Biochemist: The target is a DUF3048 domain-containing protein from Eubacteriales: MRKTQNSQTQKKAEKVNLSYSAEYKSYYEYDADKKLYFRFRNGKPHIERQTEEQLTTKNIIIQKVKNYDIKGDQYGRQEVNTVGSGEGYYITNGKCIEITWSKSSRTERTKYLDSEGKEIVLNPGQTWIQIFPVSGKIEIE

The starting binder is a nanobody, numbered sequentially along its chain: DVQLQESGGGLVQAGGSLRLSCAASGSVSDFLMMGWWRQAPGKEREFVARIINGKDPLLADSVKGRFTISIDSAENTLALQMNRLKPEDTAVYYCFALSPALYWGQGTQVTVSS

In silico complex, binder last:
Amino acid sequence: MRKTQNSQTQKKAEKVNLSYSAEYKSYYEYDADKKLYFRFRNGKPHIERQTEEQLTTKNIIIQKVKNYDIKGDQYGRQEVNTVGSGEGYYITNGKCIEITWSKSSRTERTKYLDSEGKEIVLNPGQTWIQIFPVSGKIEIE
Amino acid sequence: DVQLQESGGGLVQAGGSLRLSCAASGSVSDFLMMGWWRQAPGKEREFVARIINGKDPLLADSVKGRFTISIDSAENTLALQMNRLKPEDTAVYYCFALSPALYWGQGTQVTVSS
């Protein structure tokens, strides 16, 4: 019997570009041999300070939030209101599907739903959740 | 705590039409996603259609070209127009809405006779 999890058509996602503005961009590039996404920031490898290695992830969720749900503090840190729902993408193994996300309260976990409203099954490995404003530009190729 | 109530089900001959409505306790324009699933006796629930932001419809392949999903802002309902009905469309039809949890109605029976 065939499983039908993540039943919608998957699109190619080997390059993922997230532009907050002309000056602030995050970029992921898929390496099919390693089955990993390598992260870039503003055109350069994004290096983790402690390890001095480029940041990688197996899977990516882009969680689109309204701009007013993203707040900065006096130290430049951002506070994000994620209670609610919105659109997004699940990116894994060089492929992408459109999703919706739902978080019913601060104490409930966020649910990620496929195009039919069925909760998606996340692939094993690290998943990086990218909270991203709806006003930003997303290009997935 | 969203309450959903379906209406418009009934018995119809093959080739006929029905319009289902789903009333919500909140404003239907505020839900990110609303839609319909159906369940025939002895079968698992099956996706029928959903609409996102009141304007981005998706229909299951088995109903494309025959069913239309829409928001009726004046009546504050989600609608499912079902045309060219077939006996295979016989099922209980359940409305759902995302706000932010996923809520379901009690269902309405649709029976399509040959």
């Amino acid at each position: 019997m065939r499983k039908t999890q993540n039943s919608q058509t998957q699109k190619k996602a080997e390059k993922v570009n997230l532009s907050y503005s002309a000056e602030y961009k995050s970029y992921y590039e898929y390496d099919a041999d390693k089955k990993l996404y390598f992260r870039f920031r503003n055109g350069k490898p994004h290096i983790e300070r402690q390890t001095e290695e480029q940041l990688t992830t197996k899977n990516i969720i882009i969680q689109k939030v309204k701009n007013y749900d993203i707040k900065g503090d006096q130290y430049g840190r951002q506070e994000v209101n994620t209670v609610g729902s919105g659109e997004g993408y699940y990116i894994t193994n060089g492929k992408c599907i459109e999703i919706t996300w739902s978080k019913s309260s601060r104490t409930e976990r966020t649910k990620y739903l496929d195009s039919e409203g069925k909760e998606i099954v996340l692939n094993p490995g690290q998943t990086w959740i990218q909270i991203f404003p709806v006003s930003g530009k997303i290009e997935i190729e | 705590d969203v309450q959903l109530q379906e209406s418009g089900g009934g018995l119809v001959q093959a080739g006929g039409s029905l319009r289902l409505s789903c009333a919500a306790s909140g404003s239907v324009s505020d839900f990110l996603m609303m839609g319909w699933w159906r369940q025939a006796p002895g079968k698992e629930r099956e996706f029928v259609a959903r609409i996102i932001n009141g304007k981005d419809p998706l229909l299951a392949d088995s109903v494309k070209g025959r069913f239309t999903i829409s928001i009726d802002s004046a009546e504050n309902t989600l609608a499912l127009q079902m045309n060219r009905l077939k006996p295979e469309d016989t099922a209980v039809y359940y409305c759902f809405a995302l706000s932010p949890a996923l809520y379901w109605g009690q269902g309405t029976q649709v029976t399509v006779s040959s």

Structural biologist: Every structure and outcome here comes from computational prediction, not from an assay.

Biochemist: The binder's Asp30, in CDR1, has no stable contact with the target. What does D30S do to affinity?

Structural biologist: Nothing meaningful; predicted affinity holds steady. Serine makes no lasting contact either. The starting sequence remains the template, the best design so far, on which each swap is made.

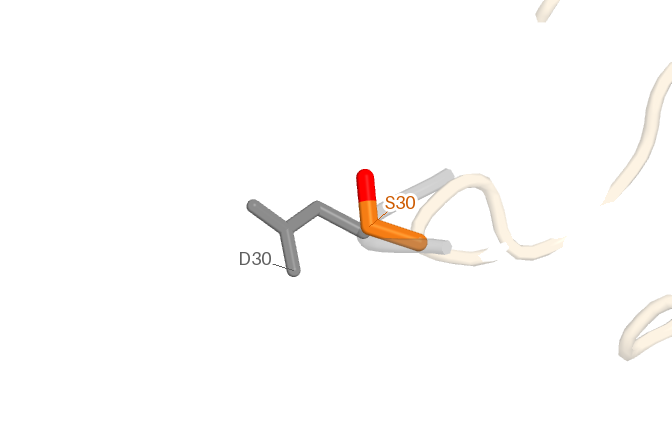
D30S, with the old side chain gray and the new one orange; target residues, otherwise blue, are too distant to be drawn. In every panel, a dashed line is a polar contact in that particular model; a bond that most other predictions lack is treated as absent in the text.

Biochemist: Phe96 in CDR3 grazes the target's Glu116. What does F96Y do to the strength of the complex?

Structural biologist: It is predicted to weaken it. No reliable binding pose emerges, so I can only infer that the added hydroxyl is hard to accommodate there.

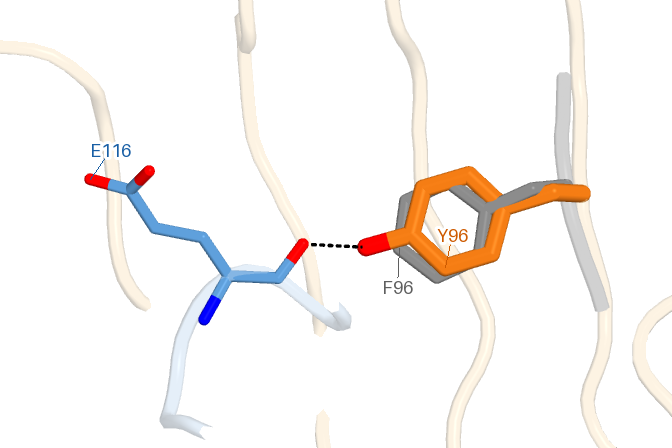
F96Y beside the target's Glu116.

Biochemist: Leu58 in CDR2 rests against the target's Ser115. Is binding preserved, improved or reduced following L58Y?

Structural biologist: Reduced, in the prediction, and the binder can't be placed with confidence. An aromatic ring may be too bulky for leucine's space.

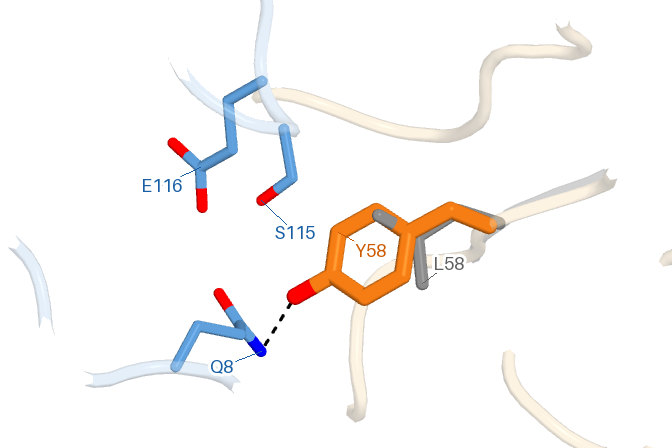
L58Y with the target's Gln8, Ser115 and Glu116.

Biochemist: Arg50 in CDR2 hydrogen-bonds to the target's backbone at Ser115. Should R50H be considered a gain-of-binding variant?

Structural biologist: No, it loses predicted binding, and its pose is uncertain. Histidine is probably too short to reach that backbone.

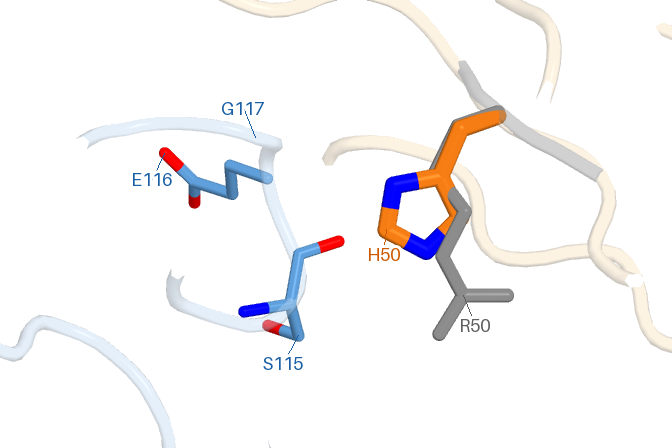
R50H laid onto the template's pose, with the target's Ser115, Glu116 and Gly117.

Biochemist: Back to the binder's Leu58, against the target's Ser115. Does L58I leave binding unchanged?

Structural biologist: No, modelled binding goes down, with no dependable pose. Isoleucine is the same size but branches nearer the backbone. Together with tyrosine, that suggests leucine's shape matters, beyond its hydrophobicity.

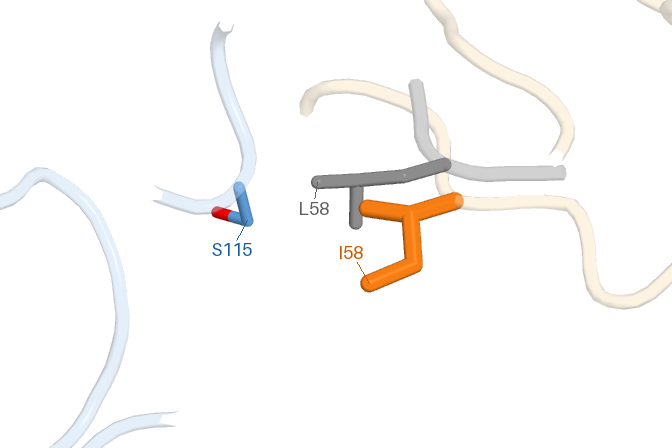
L58I beside the target's Ser115.

Biochemist: R50Y replaces the binder's arginine that bonds to the target's Ser115. Does it compromise binding relative to the template?

Structural biologist: Yes, it is predicted to, and the complex is poorly defined. Tyrosine can donate a hydrogen bond, but its rigid ring may misplace the donor, and it lacks the charge.

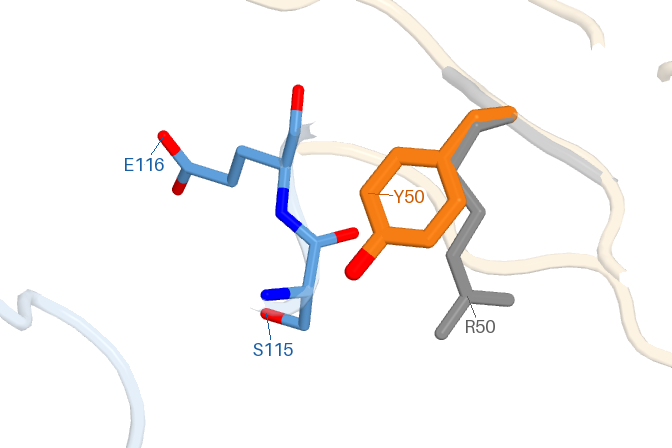
R50Y laid onto the template's pose, with the target's Ser115 and Glu116.

Biochemist: What does R50K, at that same backbone contact, do to affinity?

Structural biologist: It lowers predicted affinity, again without a trustworthy pose. Positive charge alone seems insufficient. All three replacements lack arginine's flat guanidinium group, which likely supplies the reach and geometry this bond needs.

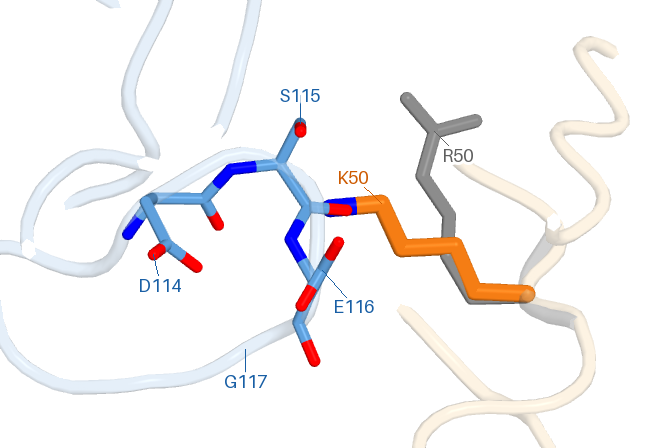
R50K laid onto the template's pose, with the target's Asp114 through Gly117.

Biochemist: Leu32 in CDR1 lies against the target's Ser85, Gly86 and Thr100. What does L32N do to the strength of the complex?

Structural biologist: It weakens the modelled complex and leaves its arrangement unclear. Leucine probably covers this strand surface well, whereas asparagine brings a polar amide that is costly to bury.

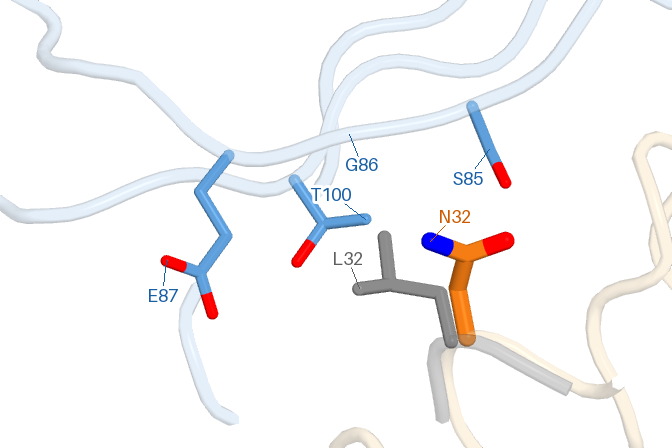
L32N with the target's Ser85, Gly86, Glu87 and Thr100.

Biochemist: Leu98 in CDR3 sits on the target's Ser102 and Leu113. Is binding preserved, improved or reduced following L98G?

Structural biologist: Predicted binding is reduced, and no convincing pose appears. Removing the side chain presumably costs the hydrophobic contact with the target's Leu113 and may loosen the loop.

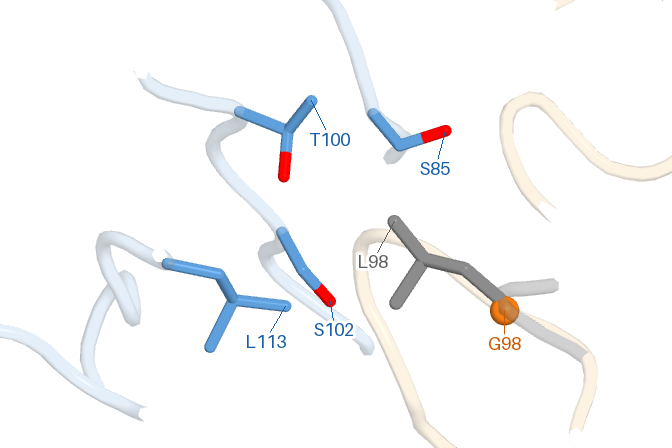
L98G laid onto the template's pose, with the target's Ser85, Thr100, Ser102 and Leu113.

Biochemist: The binder's Leu102, in CDR3, just brushes the target's Gly117. Is L102M a gain-of-binding variant?

Structural biologist: Yes, it gains predicted binding and becomes the template. Methionine lightly touches the target's Leu113 as well as Gly117. Its flexible, unbranched chain may settle more easily there, though the contacts are slight.

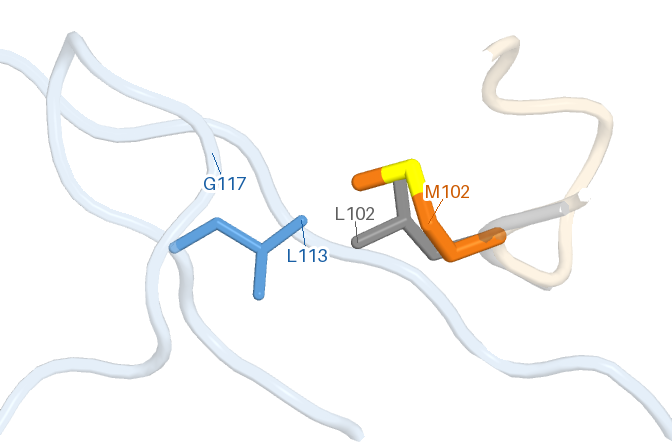
L102M with the target's Leu113 and Gly117.

Biochemist: Ser29 in CDR1 has no persistent target contact. Does S29D leave binding unchanged?

Structural biologist: Yes, essentially unchanged in the prediction. Aspartate finds no steady partner either, which probably explains why the charge is tolerated. The template keeps serine.

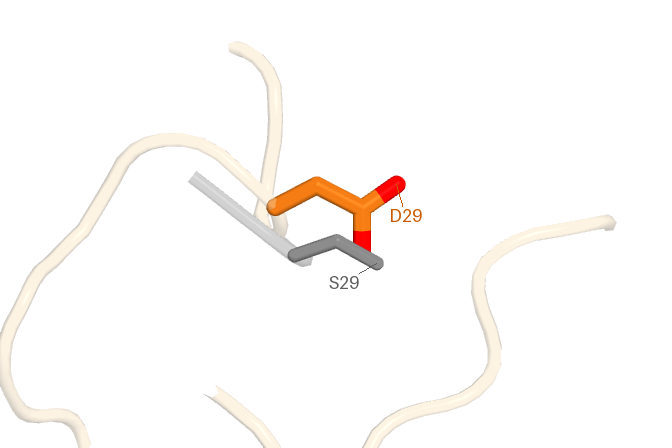
S29D, with no target residue near enough to be drawn.

Biochemist: Ser99 in CDR3 also lacks a steady contact. Does S99G compromise binding relative to the template?

Structural biologist: No, it's a large predicted improvement, and it is carried forward. Glycine lightly touches the target's Gly84, Ser85 and Ser102. The binder's neighbouring Pro100 gains a backbone-to-backbone hydrogen bond with the target's Ser104, while giving up its bond to Ser102 and its packing against Lys103. Glycine's small size and backbone freedom likely let the loop reseat itself.

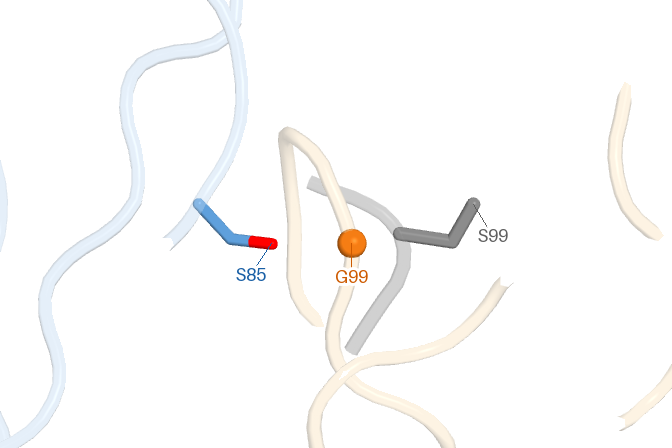
S99G beside the target's Ser85.

Biochemist: The binder's Leu58 leans on the target's Ser115, and its Gly99 skims the target's Gly84, Ser85 and Ser102. What do L58K and G99D together do to affinity?

Structural biologist: They lower predicted affinity sharply, leaving no credible pose, so the template stands. Lysine may spoil leucine's fit and aspartate may crowd the loop, but this design can't separate their effects.

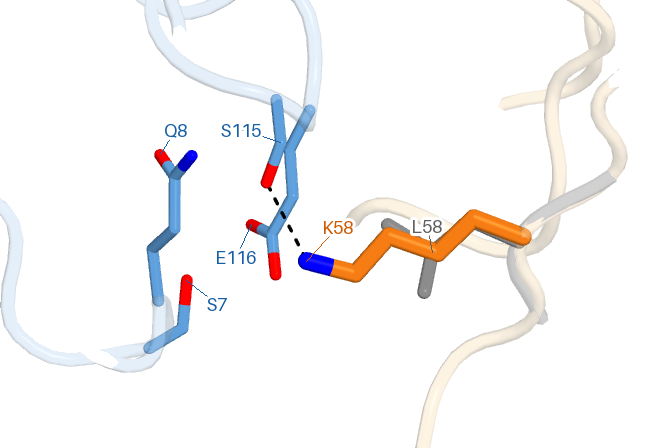
L58K with the target's Ser7, Gln8, Ser115 and Glu116.

Biochemist: Met33 in CDR1 presses against the target's Thr100 and Gly117. What does M33L do to the strength of the complex?

Structural biologist: It weakens it in the prediction. Leucine only grazes Thr100, and the binder's Arg50 and Asn53 lose their hydrogen bonds to the target's Ser115 and Glu87, respectively. The binder's Met102 gains packing against the target's Lys111 and Leu113, but that doesn't compensate. The branched side chain may shift how the whole binder sits.

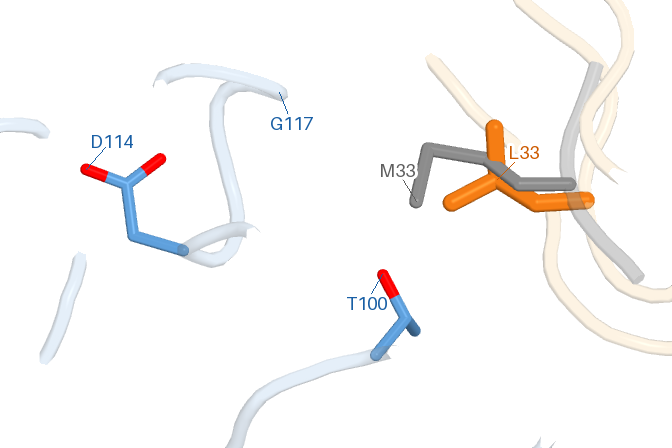
M33L with the target's Thr100, Asp114 and Gly117.

Biochemist: Ile52 in CDR2 brushes the target's Glu87 and Thr100. Pro100 in CDR3 rests on the target's Gly84 and Ser104, with backbone hydrogen bonds to Lys103 and Ser104. Is binding preserved, improved or reduced following I52L with P100N?

Structural biologist: Improved, as modelled, and both swaps enter the template. Leucine keeps the same light contacts. Asparagine keeps the packing and the Ser104 bond, though not the Lys103 bond, and the binder's Gly99 gains a backbone hydrogen bond to the target's Ser85. Releasing proline's ring constraint might permit that, but neither swap can be credited alone.

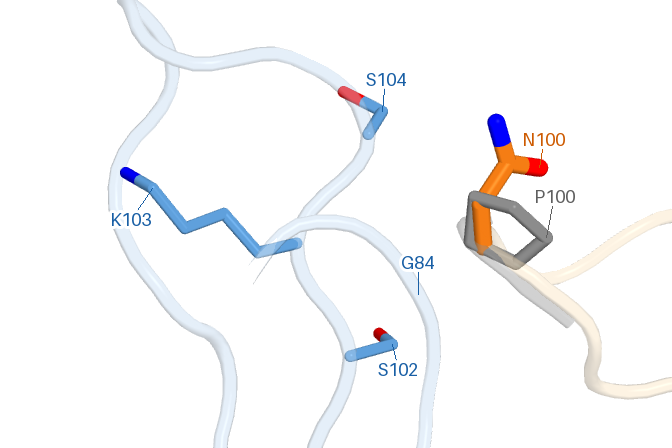
P100N with the target's Gly84, Ser102, Lys103 and Ser104.

Biochemist: The binder's Asn100 now lies against the target's Gly84 and Ser104, bonding to the latter's backbone. Does N100S leave binding unchanged?

Structural biologist: Yes, predicted binding is about the same, and the template keeps asparagine. Serine loses that packing but makes backbone bonds with the target's Lys103 and Ser104. The binder's Trp37 also stops packing against the target's Glu116. Backbone pairing seems to matter more here than the side chain.

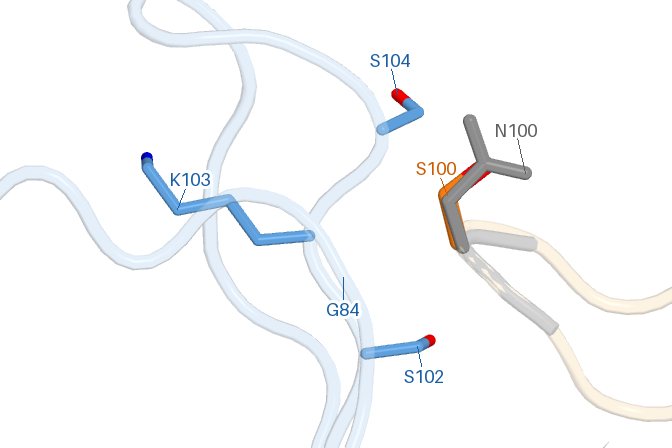
N100S with the target's Gly84, Ser102, Lys103 and Ser104.

Biochemist: In CDR2, Asn53 hydrogen-bonds to the target's Glu87, and Leu58 meets the target's Ser115. Do N53F and L58R together compromise binding?

Structural biologist: Yes, severely, according to the prediction. Phenylalanine holds no steady contact, and the binder's Met33 loses its packing against the target's Thr100. Arginine hydrogen-bonds to the target's Ser7 and Ser115 and lies against Gln8 and Ser115, while the binder's Lys55 forms a salt bridge with the target's Glu87. These new contacts apparently can't replace the original fit, though neither swap can be blamed alone.

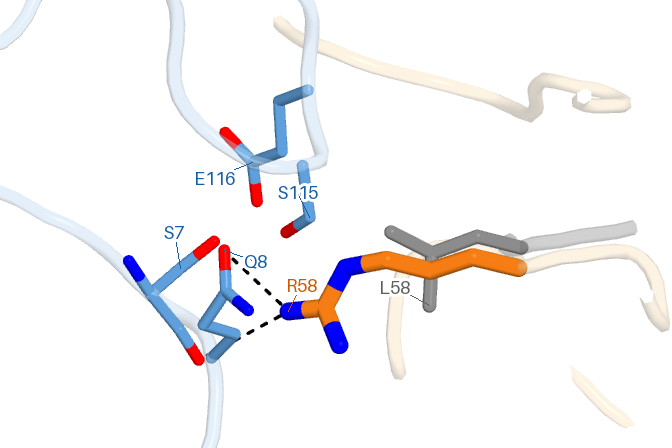
L58R with the target's Ser7, Gln8, Ser115 and Glu116.

Biochemist: Which design comes out best overall?

Structural biologist: The one carrying I52L, S99G, P100N and L102M. It is predicted to bind far better than the start, with a confidently modelled interface: DVQLQESGGGLVQAGGSLRLSCAASGSVSDFLMMGWWRQAPGKEREFVARILNGKDPLLADSVKGRFTISIDSAENTLALQMNRLKPEDTAVYYCFALGNAMYWGQGTQVTVSS

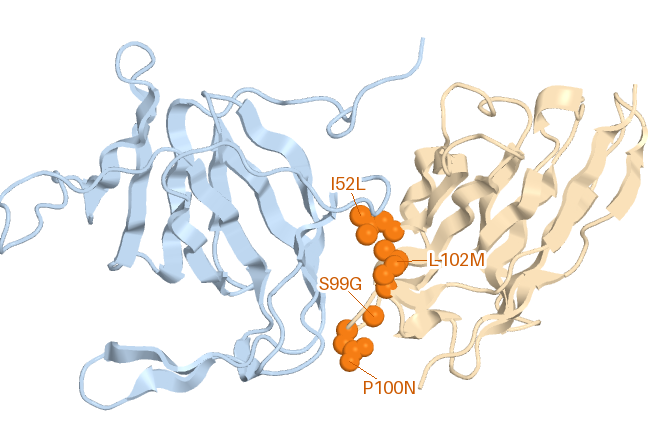
The whole final complex, with the target pale blue, the binder pale orange and the side chains that differ from the start as orange spheres.

Biochemist: So what does this target want from a binder?

Structural biologist: The predictions favor well-shaped hydrophobic side chains against its strands: on the binder, leucine at 32, methionine at 33 and leucine at 98, with methionine preferred to leucine at 102. The target's loop around Ser115 and Glu116 is held by the binder's Arg50 and Leu58, along with framework Trp37 and Phe47, which no swap tests. The binder's Asn53 gives the target's Glu87 a polar partner.

In CDR3, they favor glycine at 99 and a residue at 100, such as asparagine or serine, whose backbone pairs with the target's Ser104. Binder positions 29 and 30 tolerate the small polar swaps tried. The predictions argue against making position 32 polar, stripping the side chain from 98, or assuming that similar residues can stand in for Met33, Arg50 or Leu58.